Target, a bacterial response regulator or one domain of it: MNERFIMYQVMIVDDEEYILKALKRTINTYTDWDVETYQSPHEALRRARTTVFDAVITDYMMPEMNGLELLQELRELQPDTIRIVLTGVIDIETVMSAINKAGAFRFIPKPWDDEQLLDNIREGLKFRDILLENRMLAETVREQQEALRSMGYEG

Starting design, a 90-residue minibinder: MSKIKEKLKEKTLKRYYEVLKKYSNITDEEIIKLFNSNAEIKSYFRASVRIFLRRYFKAKGDKEKQKKLKEKLNITLKLLLKLIEKLEKQ

Here is the predicted structure of the unmutated complex.
Amino acid sequence: MNERFIMYQVMIVDDEEYILKALKRTINTYTDWDVETYQSPHEALRRARTTVFDAVITDYMMPEMNGLELLQELRELQPDTIRIVLTGVIDIETVMSAINKAGAFRFIPKPWDDEQLLDNIREGLKFRDILLENRMLAETVREQQEALRSMGYEG
Amino acid sequence: MSKIKEKLKEKTLKRYYEVLKKYSNITDEEIIKLFNSNAEIKSYFRASVRIFLRRYFKAKGDKEKQKKLKEKLNITLKLLLKLIEKLEKQ
């Protein structure tokens, strides 16, 4: 099924420009998503203060601010953004810390398979969309219940 | 109208606008309110549109289901617009 019409805004952060170019090329080949790339995690954070991203893909090993620190900051700014780590180093302590402290959705190893990379990103984005739909419905129900309570009803 | 043209310079917003005009009953003024909403409401309407598109095109050939999906999208958008109005009064 062709899903090129599906619109996502994605941020990619990696201090190595050739990685950014490779990821952007792969995503642009198979999607019409809006992809923004950043070599500087600080510049990525500044952008995230003014623009909503559906997903962030970040390298773990970066100078000045590693990917875990970046995702912790992004979690505070945009808690609903899917946070993905792309890394050549995967150990249990790093994985557990990223999940517990930064809420990372997925780890993808370097080097990557293009199809697996895209499937992982799509899966996270679809999962997030369903969660957001459920939260919106719950908020609507809560609003209706509060309206009934303000009129002296309990239910 | 000039406010909507400025927003349409962004690729992602232009694509949302085109979908909303094609499949929903909301006005340009209402679309601008969605585009200018807070991050949470933006996330809600964008997710709603994406979920609608997937289901709508998966239902190709089933016109009754596609009609119901458009009705659900419009109901969802109206609820989000009511949430925006409530927040503006606070």
């Amino acid at each position: 099924m062709n899903e090129r019409f599906i619109m996502y805004q994605v941020m990619i952060v990696d201090d190595e420009e050739y990685i950014l170019k490779a990821l952007k090329r792969t995503i642009n080949t198979y999607t019409d998503w809006d992809v923004e790339t950043y070599q500087s995690p600080h510049e990525a954070l500044r952008r995230a203060r003014t623009t909503v991203f559906d997903a962030v893909i970040t390298d773990y090993m970066m100078p000045e601010m590693n990917g875990l620190e970046l995702l912790q900051e992004l979690r505070e700014l945009q808690p609903d953004t899917i946070r993905i780590v792309l890394t050549g180093v995967i150990d249990i302590e790093t994985v557990m810390s990223a999940i517990n402290k930064a809420g990372a959705f997925r780890f993808i190893p370097k080097p990557w398979d293009d199809e697996q990379l895209l499937d992982n990103i799509r899966e996270g984005l679809k999962f997030r969309d369903i969660l957001l739909e459920n939260r919106m419905l719950a908020e609507t129900v809560r609003e209706q219940q509060e309206a009934l309570r303000s009129m002296g009803y309990e239910g | 109208m000039s406010k909507i043209k400025e927003k349409l310079k962004e690729k992602t917003l232009k694509r949302y606008y085109e979908v909303l005009k094609k499949y929903s009953n909301i006005t340009d003024e209402e679309i601008i309110k969605l585009f200018n909403s807070n991050a949470e409401i933006k996330s809600y309407f964008r997710a709603s549109v994406r979920i609608f598109l997937r289901r709508y095109f998966k239902a190709k050939g089933d016109k009754e289901k596609q009609k119901k999906l458009k009705e659900k999208l419009n109901i969802t958008l109206k609820l989000l617009l009511k949430l925006i109005e409530k927040l503006e009064k606070q």

The site spanned the target's N-terminal residues E3 to Y8, nearby D32, D34 and D54, and a helical stretch from K126 to E143, mixing acidic side chains with nonpolar patches. The binder faced it with helices 2, 4 and 5. Every structure and binding outcome described here was predicted by computation, not measured. Each step mutated the parent, the best design up to that point.

## Step 1: R55I

R55, on binder helix 4, formed a salt bridge with target E133. With R55I, predicted affinity was essentially unchanged, and the parent was retained. I55 made no lasting target contact, while binder K42 gained packing on target V52. The bridge appeared dispensable.

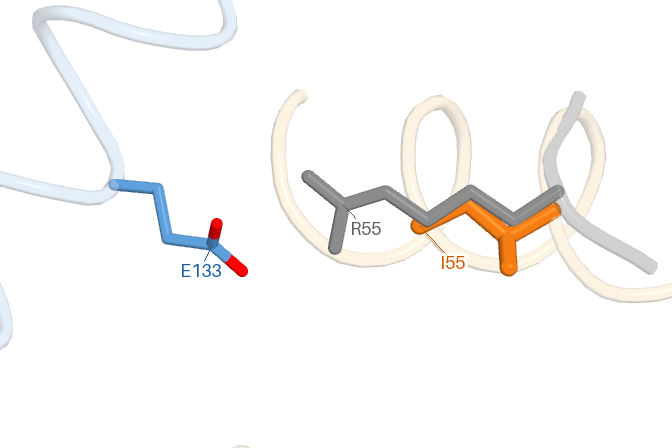
R55I beside target E133, with the old side chain in gray, the new one in orange and target residues in blue. Here and below, any dashes link polar atoms that lie close in one sampled model; only those that persist from model to model count as bonds in the text.

## Step 2: R15L+T76Q

R15, on helix 2, hydrogen-bonded to the backbone of target R4, F5 and D32 and packed against M7. T76, on helix 5, lay against target M136. The double mutant was expected to be a weaker binder and was dropped. Both new residues kept the methionine contacts, but leucine cannot donate side-chain hydrogen bonds, and packing on target F5 and L132 was lost elsewhere. The missing hydrogen bonds were a plausible cause, though neither mutation was tested alone.

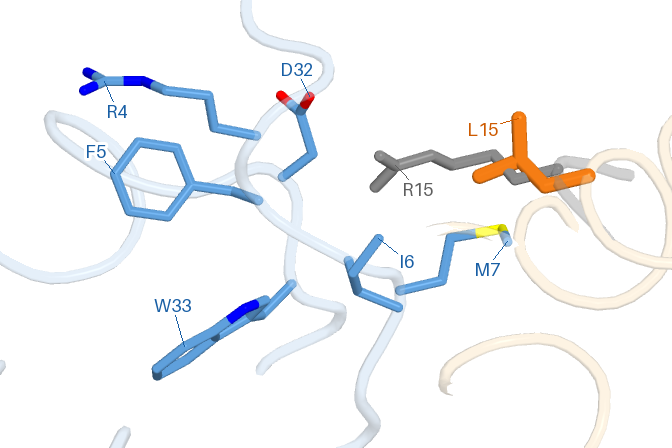
R15L with target R4 to M7, D32 and W33.

## Step 3: L53S

L53, on helix 4, rested on target F5 and I6. L53S was predicted to weaken binding and was rejected. Serine only grazed I6, and despite some new contacts elsewhere, binder F57 left target F5 and binder R54 lost its bridge to target E3. A small polar residue probably covered this hydrophobic patch poorly.

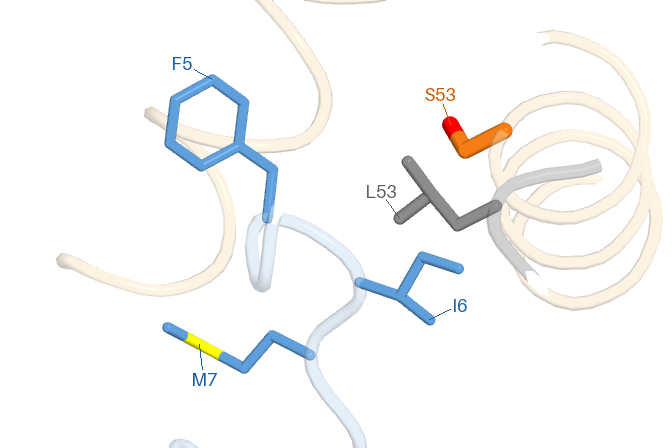
L53S with target F5, I6 and M7.

## Step 4: R15A+S43A+S48P+V49I

R15 bonded to the target backbone, while on helix 4, S43 packed on target L132, and S48 and V49 brushed target M136 and M7, respectively. Predicted affinity decreased, so the parent stood. A15 still touched M7 but made no hydrogen bonds, A43 stayed on L132, P48 met M136, and I49 had no stable contact. Either the lost bonds or a helix-distorting proline could have contributed.

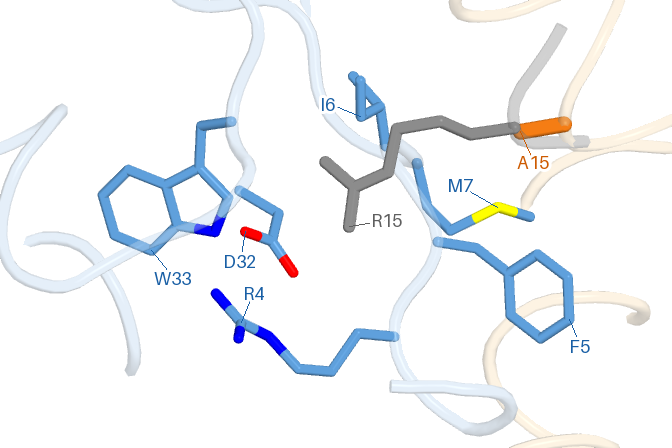
R15A with target R4 to M7, D32 and W33.

## Step 5: S43N

Binder S43 sat against target L132. S43N was predicted to stabilize the complex and became the parent. Asparagine kept that contact, and the gains lay elsewhere: binder Y44 hydrogen-bonded to target R135, while binder K42 and L83 packed on target V52 and E143, respectively. The benefit may therefore have come from a subtle reseating of the helices.

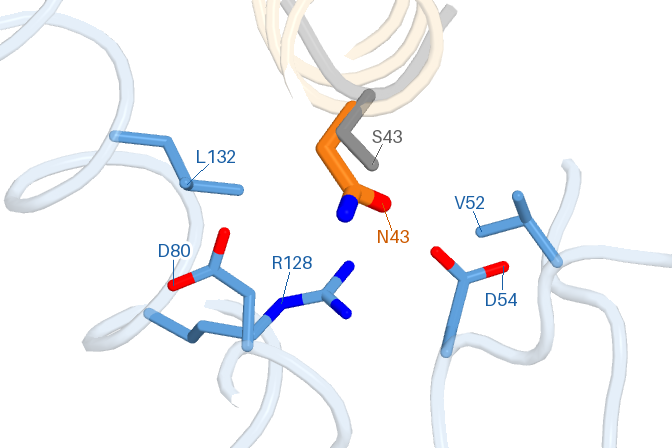
S43N with target V52, D54, D80, R128 and L132.

## Step 6: R46M+K86R

R46, on helix 4, paired with target D54 and hydrogen-bonded to the V52 backbone. K86, on helix 5, formed salt bridges with target E143 and E146. Predicted affinity was far lower, and both mutations were discarded. R86 preserved the bridges, whereas M46 made no persistent contact. The visible loss was at position 46, but this did not establish it as the cause.

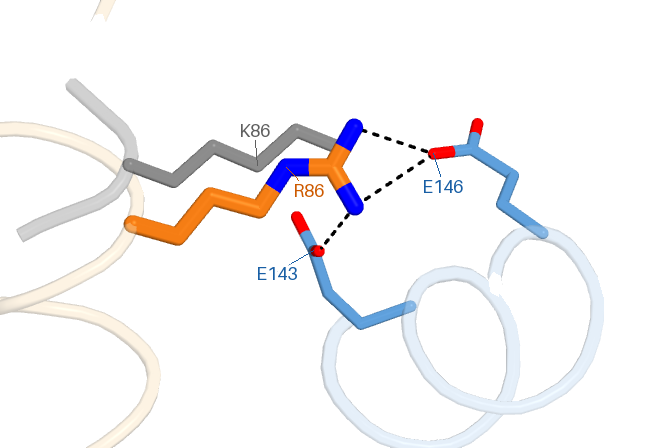
K86R with target E143 and E146.

## Step 7: S48Y+R50V

S48 hardly reached target M136. R50, also on helix 4, bridged target D54 and D129, packed on I6 and Y8, and hydrogen-bonded to the M7 backbone. The pair was predicted to destabilize the complex severely and was not kept. No reliable binding arrangement emerged. Valine could not have supplied arginine's polar network, and the bulky tyrosine may have added crowding.

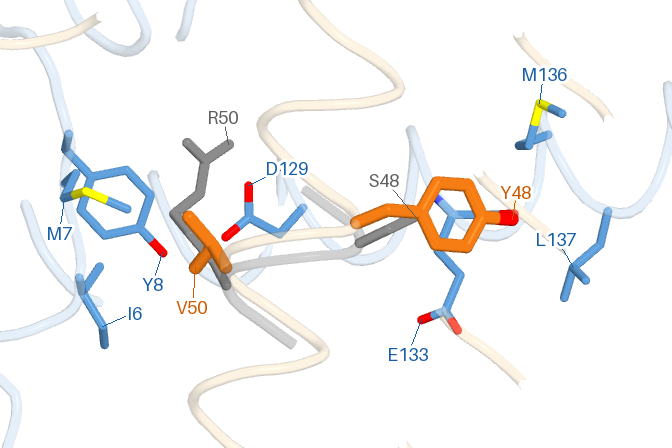
R50V and S48Y with target I6 to Y8, D129, E133, M136 and L137.

## Step 8: E40I+Y44F+F57M+L80F

On helix 4, E40 skimmed target R135, Y44 packed on target L132, R135 and M136 and hydrogen-bonded to R135, and F57 touched target F5. L80, on helix 5, contacted target M136. This variant was expected to be a much weaker binder and was set aside. F44, M57 and F80 kept their packing partners, but the tyrosine's hydrogen bond vanished, I40 made no regular contact, and packing on target K126 and E139 was lost elsewhere. These modest changes did not fully explain so large a drop.

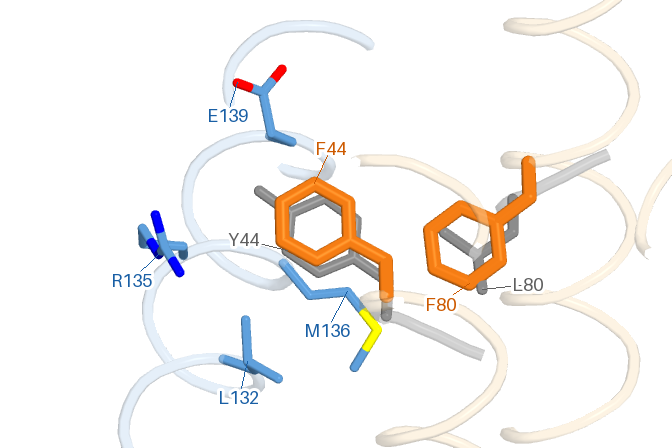
Y44F and L80F with target L132, R135, M136 and E139.

## Step 9: E10P+R46N+L53F+L80F

E10, in a binder loop, had no consistent target contact. R46 engaged target V52 and D54, L53 lay on target F5, and L80 on target M136. Predicted affinity decreased sharply, leaving the parent in place. The complex could not be modelled with confidence. Two larger aromatic residues might have crowded the interface, but no single mutation could be blamed.

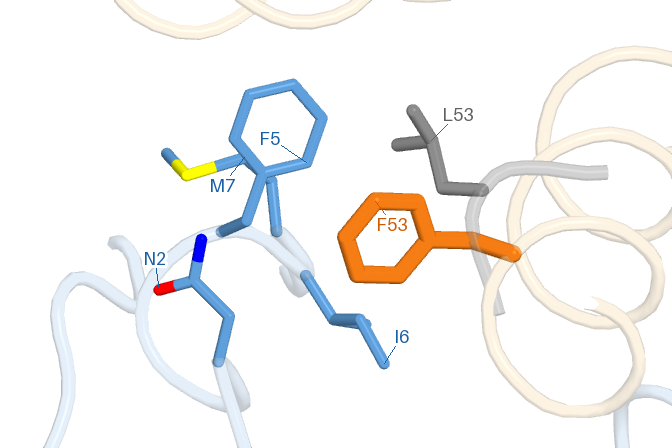
L53F with target N2, F5, I6 and M7.

## Step 10: R50K

Binder R50 linked the target's I6 to Y8 segment with D54 and D129. R50K was predicted to weaken binding greatly and was rejected. Lysine retained target Y8 and D54 but lost I6, the M7 backbone bond and the D129 bridge, and binder F57 slipped off target F5. Positive charge alone seemed insufficient: arginine's longer side chain and flat guanidinium group can engage several partners at once.

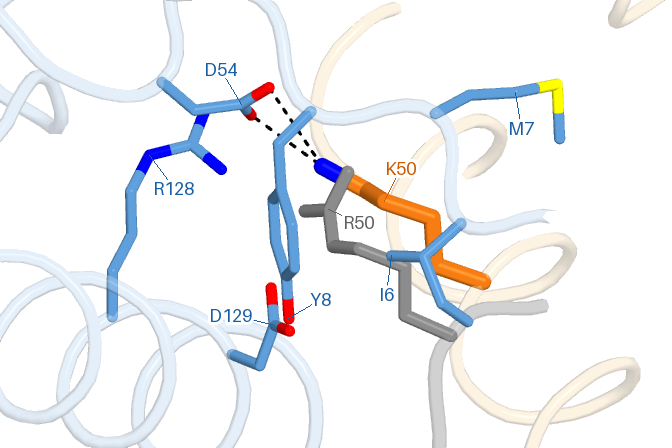
R50K with target I6 to Y8, D54, R128 and D129.

## Step 11: R50E

Besides bridging two target aspartates, binder R50 lay near the like-charged target R128. With R50E, predicted affinity was much lower, and arginine stayed. The model found no dependable placement for the binder. Repulsion from target D54 and D129, added to the loss of arginine's network, probably outweighed any attraction to R128.

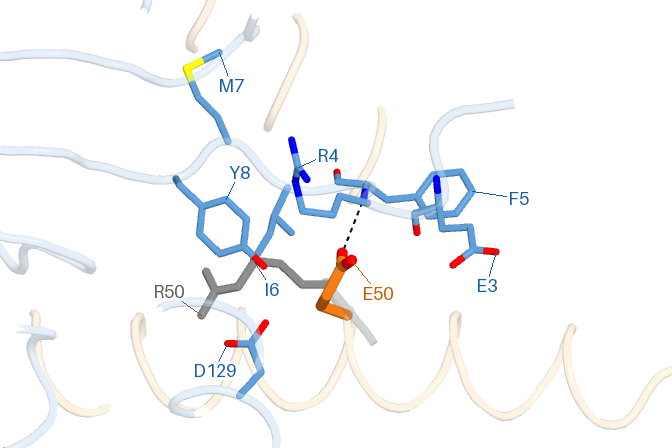
R50E with target E3 to Y8 and D129.

## Step 12: K42Y+L79F

K42, on helix 4, touched target V52, and L79, on helix 5, touched target T140. The double mutant was expected to be a stronger binder and replaced the parent. Y42 remained on V52, while F79 spread across target M136, E139, T140 and E143. Binder R46 lost its backbone hydrogen bond, and L83 left target E139. Broader packing by the phenyl ring was a likely benefit, although the two mutations were not separated.

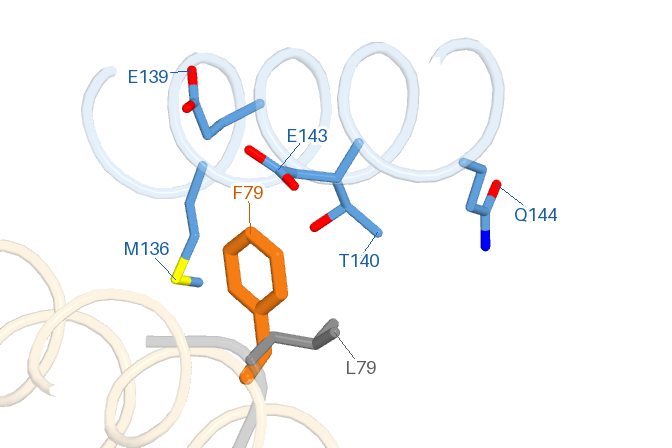
L79F with target M136, E139, T140, E143 and Q144.

## Step 13: R15K+V49F

In this parent, R15 hydrogen-bonded to the target F5 backbone and packed on M7, which binder V49 scarcely touched. The mutations were predicted to destabilize the complex and were dropped. K15 kept M7 but traded the backbone bond for a salt bridge with target D32. F49 found no steady partner, and binder Y16 lost its bond to the M7 backbone. The new bridge may not have compensated for the lost backbone bonds.

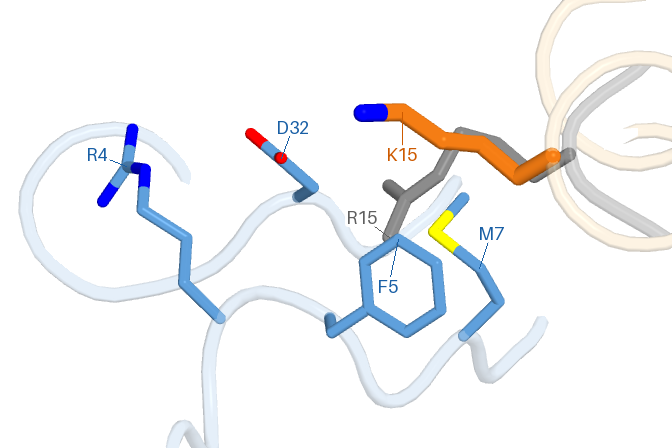
R15K with target R4, F5, M7 and D32.

## Step 14: N38D+R46G+F57E+K82R

N38, in a loop, and K82, on helix 5, lacked stable target contacts. R46 bridged target D54, and F57 packed on target F5. Predicted affinity increased, and all four mutations were carried forward. D38 and G46 had no lasting contacts, E57 still packed on F5, and R82 bridged target E143 as binder K86 released it. Binder E40 paired with target R135, K11 packed on target D34, and R15 regained the target R4 backbone, while Y16 and K72 each lost a polar contact. No mutation could be credited alone, but the R46 bridge was evidently not essential in this background.

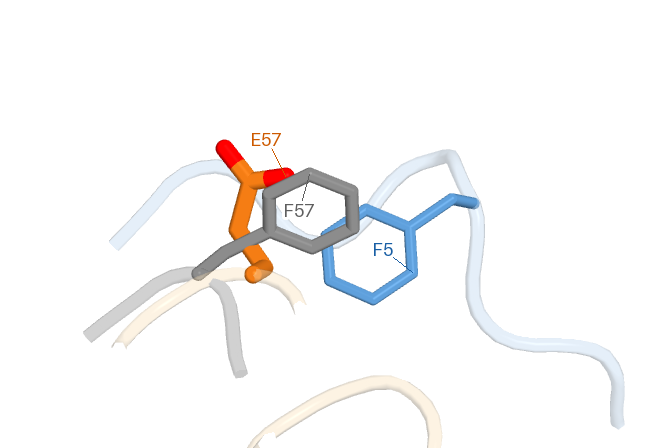
F57E with target F5.

## Step 15: A39W+F79Y

A39, on helix 4, made only slight contact with target V52, and F79 covered target M136, E139, T140 and E143. Predicted affinity stayed about level, so the parent was kept. W39 packed on target R49 to V52 and Q78. Y79 held M136 and hydrogen-bonded to T140 but gave up its other packing, and binder E40 lost its bridge to target R135. Gains and losses may have cancelled.

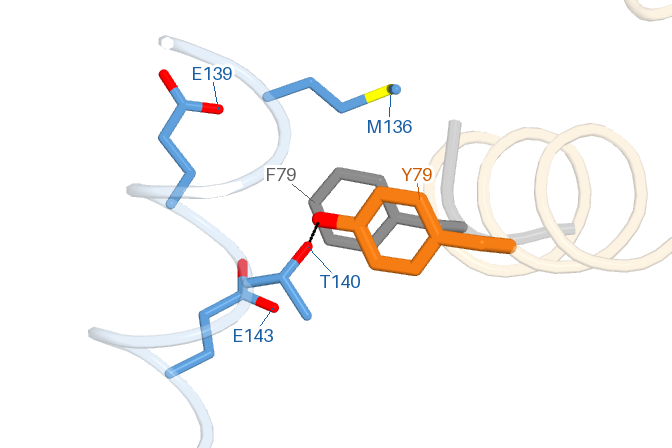
F79Y with target M136, E139, T140 and E143.

## Final design

The best design came from step 14 and carried N38D+K42Y+S43N+R46G+F57E+L79F+K82R. Its interface was confidently modelled, and its predicted affinity was far higher than that of the starting design.

Final sequence: MSKIKEKLKEKTLKRYYEVLKKYSNITDEEIIKLFNSDAEIYNYFGASVRIFLRRYEKAKGDKEKQKKLKEKLNITLKFLLRLIEKLEKQ

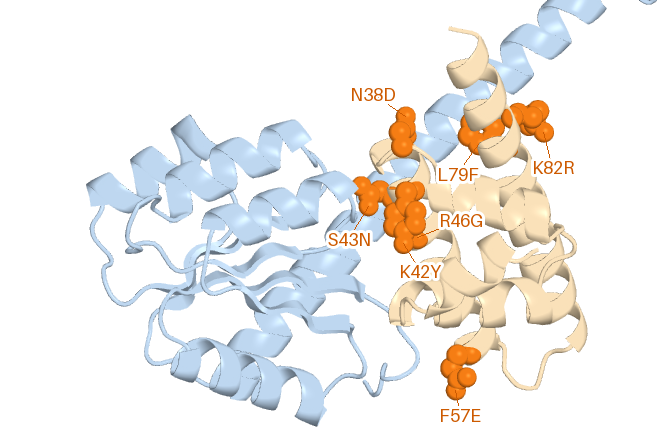
The final complex, with the target in pale blue, the binder in pale orange and the side chains that differ from the start as orange spheres.

The predictions most clearly favored arginine at binder position 50, joining target D54, D129 and the M7 backbone. They also favored leucine at 53 against target F5 and I6, and asparagine at 43 beside target L132. Evidence from combined mutations supported arginine at 15 for bonds to the target backbone, tyrosine at 44 against target L132, R135 and M136, phenylalanine at 79 along target M136 to E143, and arginine at 82 near target E143. Binder R54, bridging target E3 and D129, was never varied, while the salt bridges from positions 46 and 55 appeared expendable.

The predictions argued against replacing R50, even with lysine, and against a small polar residue at 53. More tentatively, they disfavored replacing R15, placing proline or tyrosine at 48, and enlarging L80 to phenylalanine.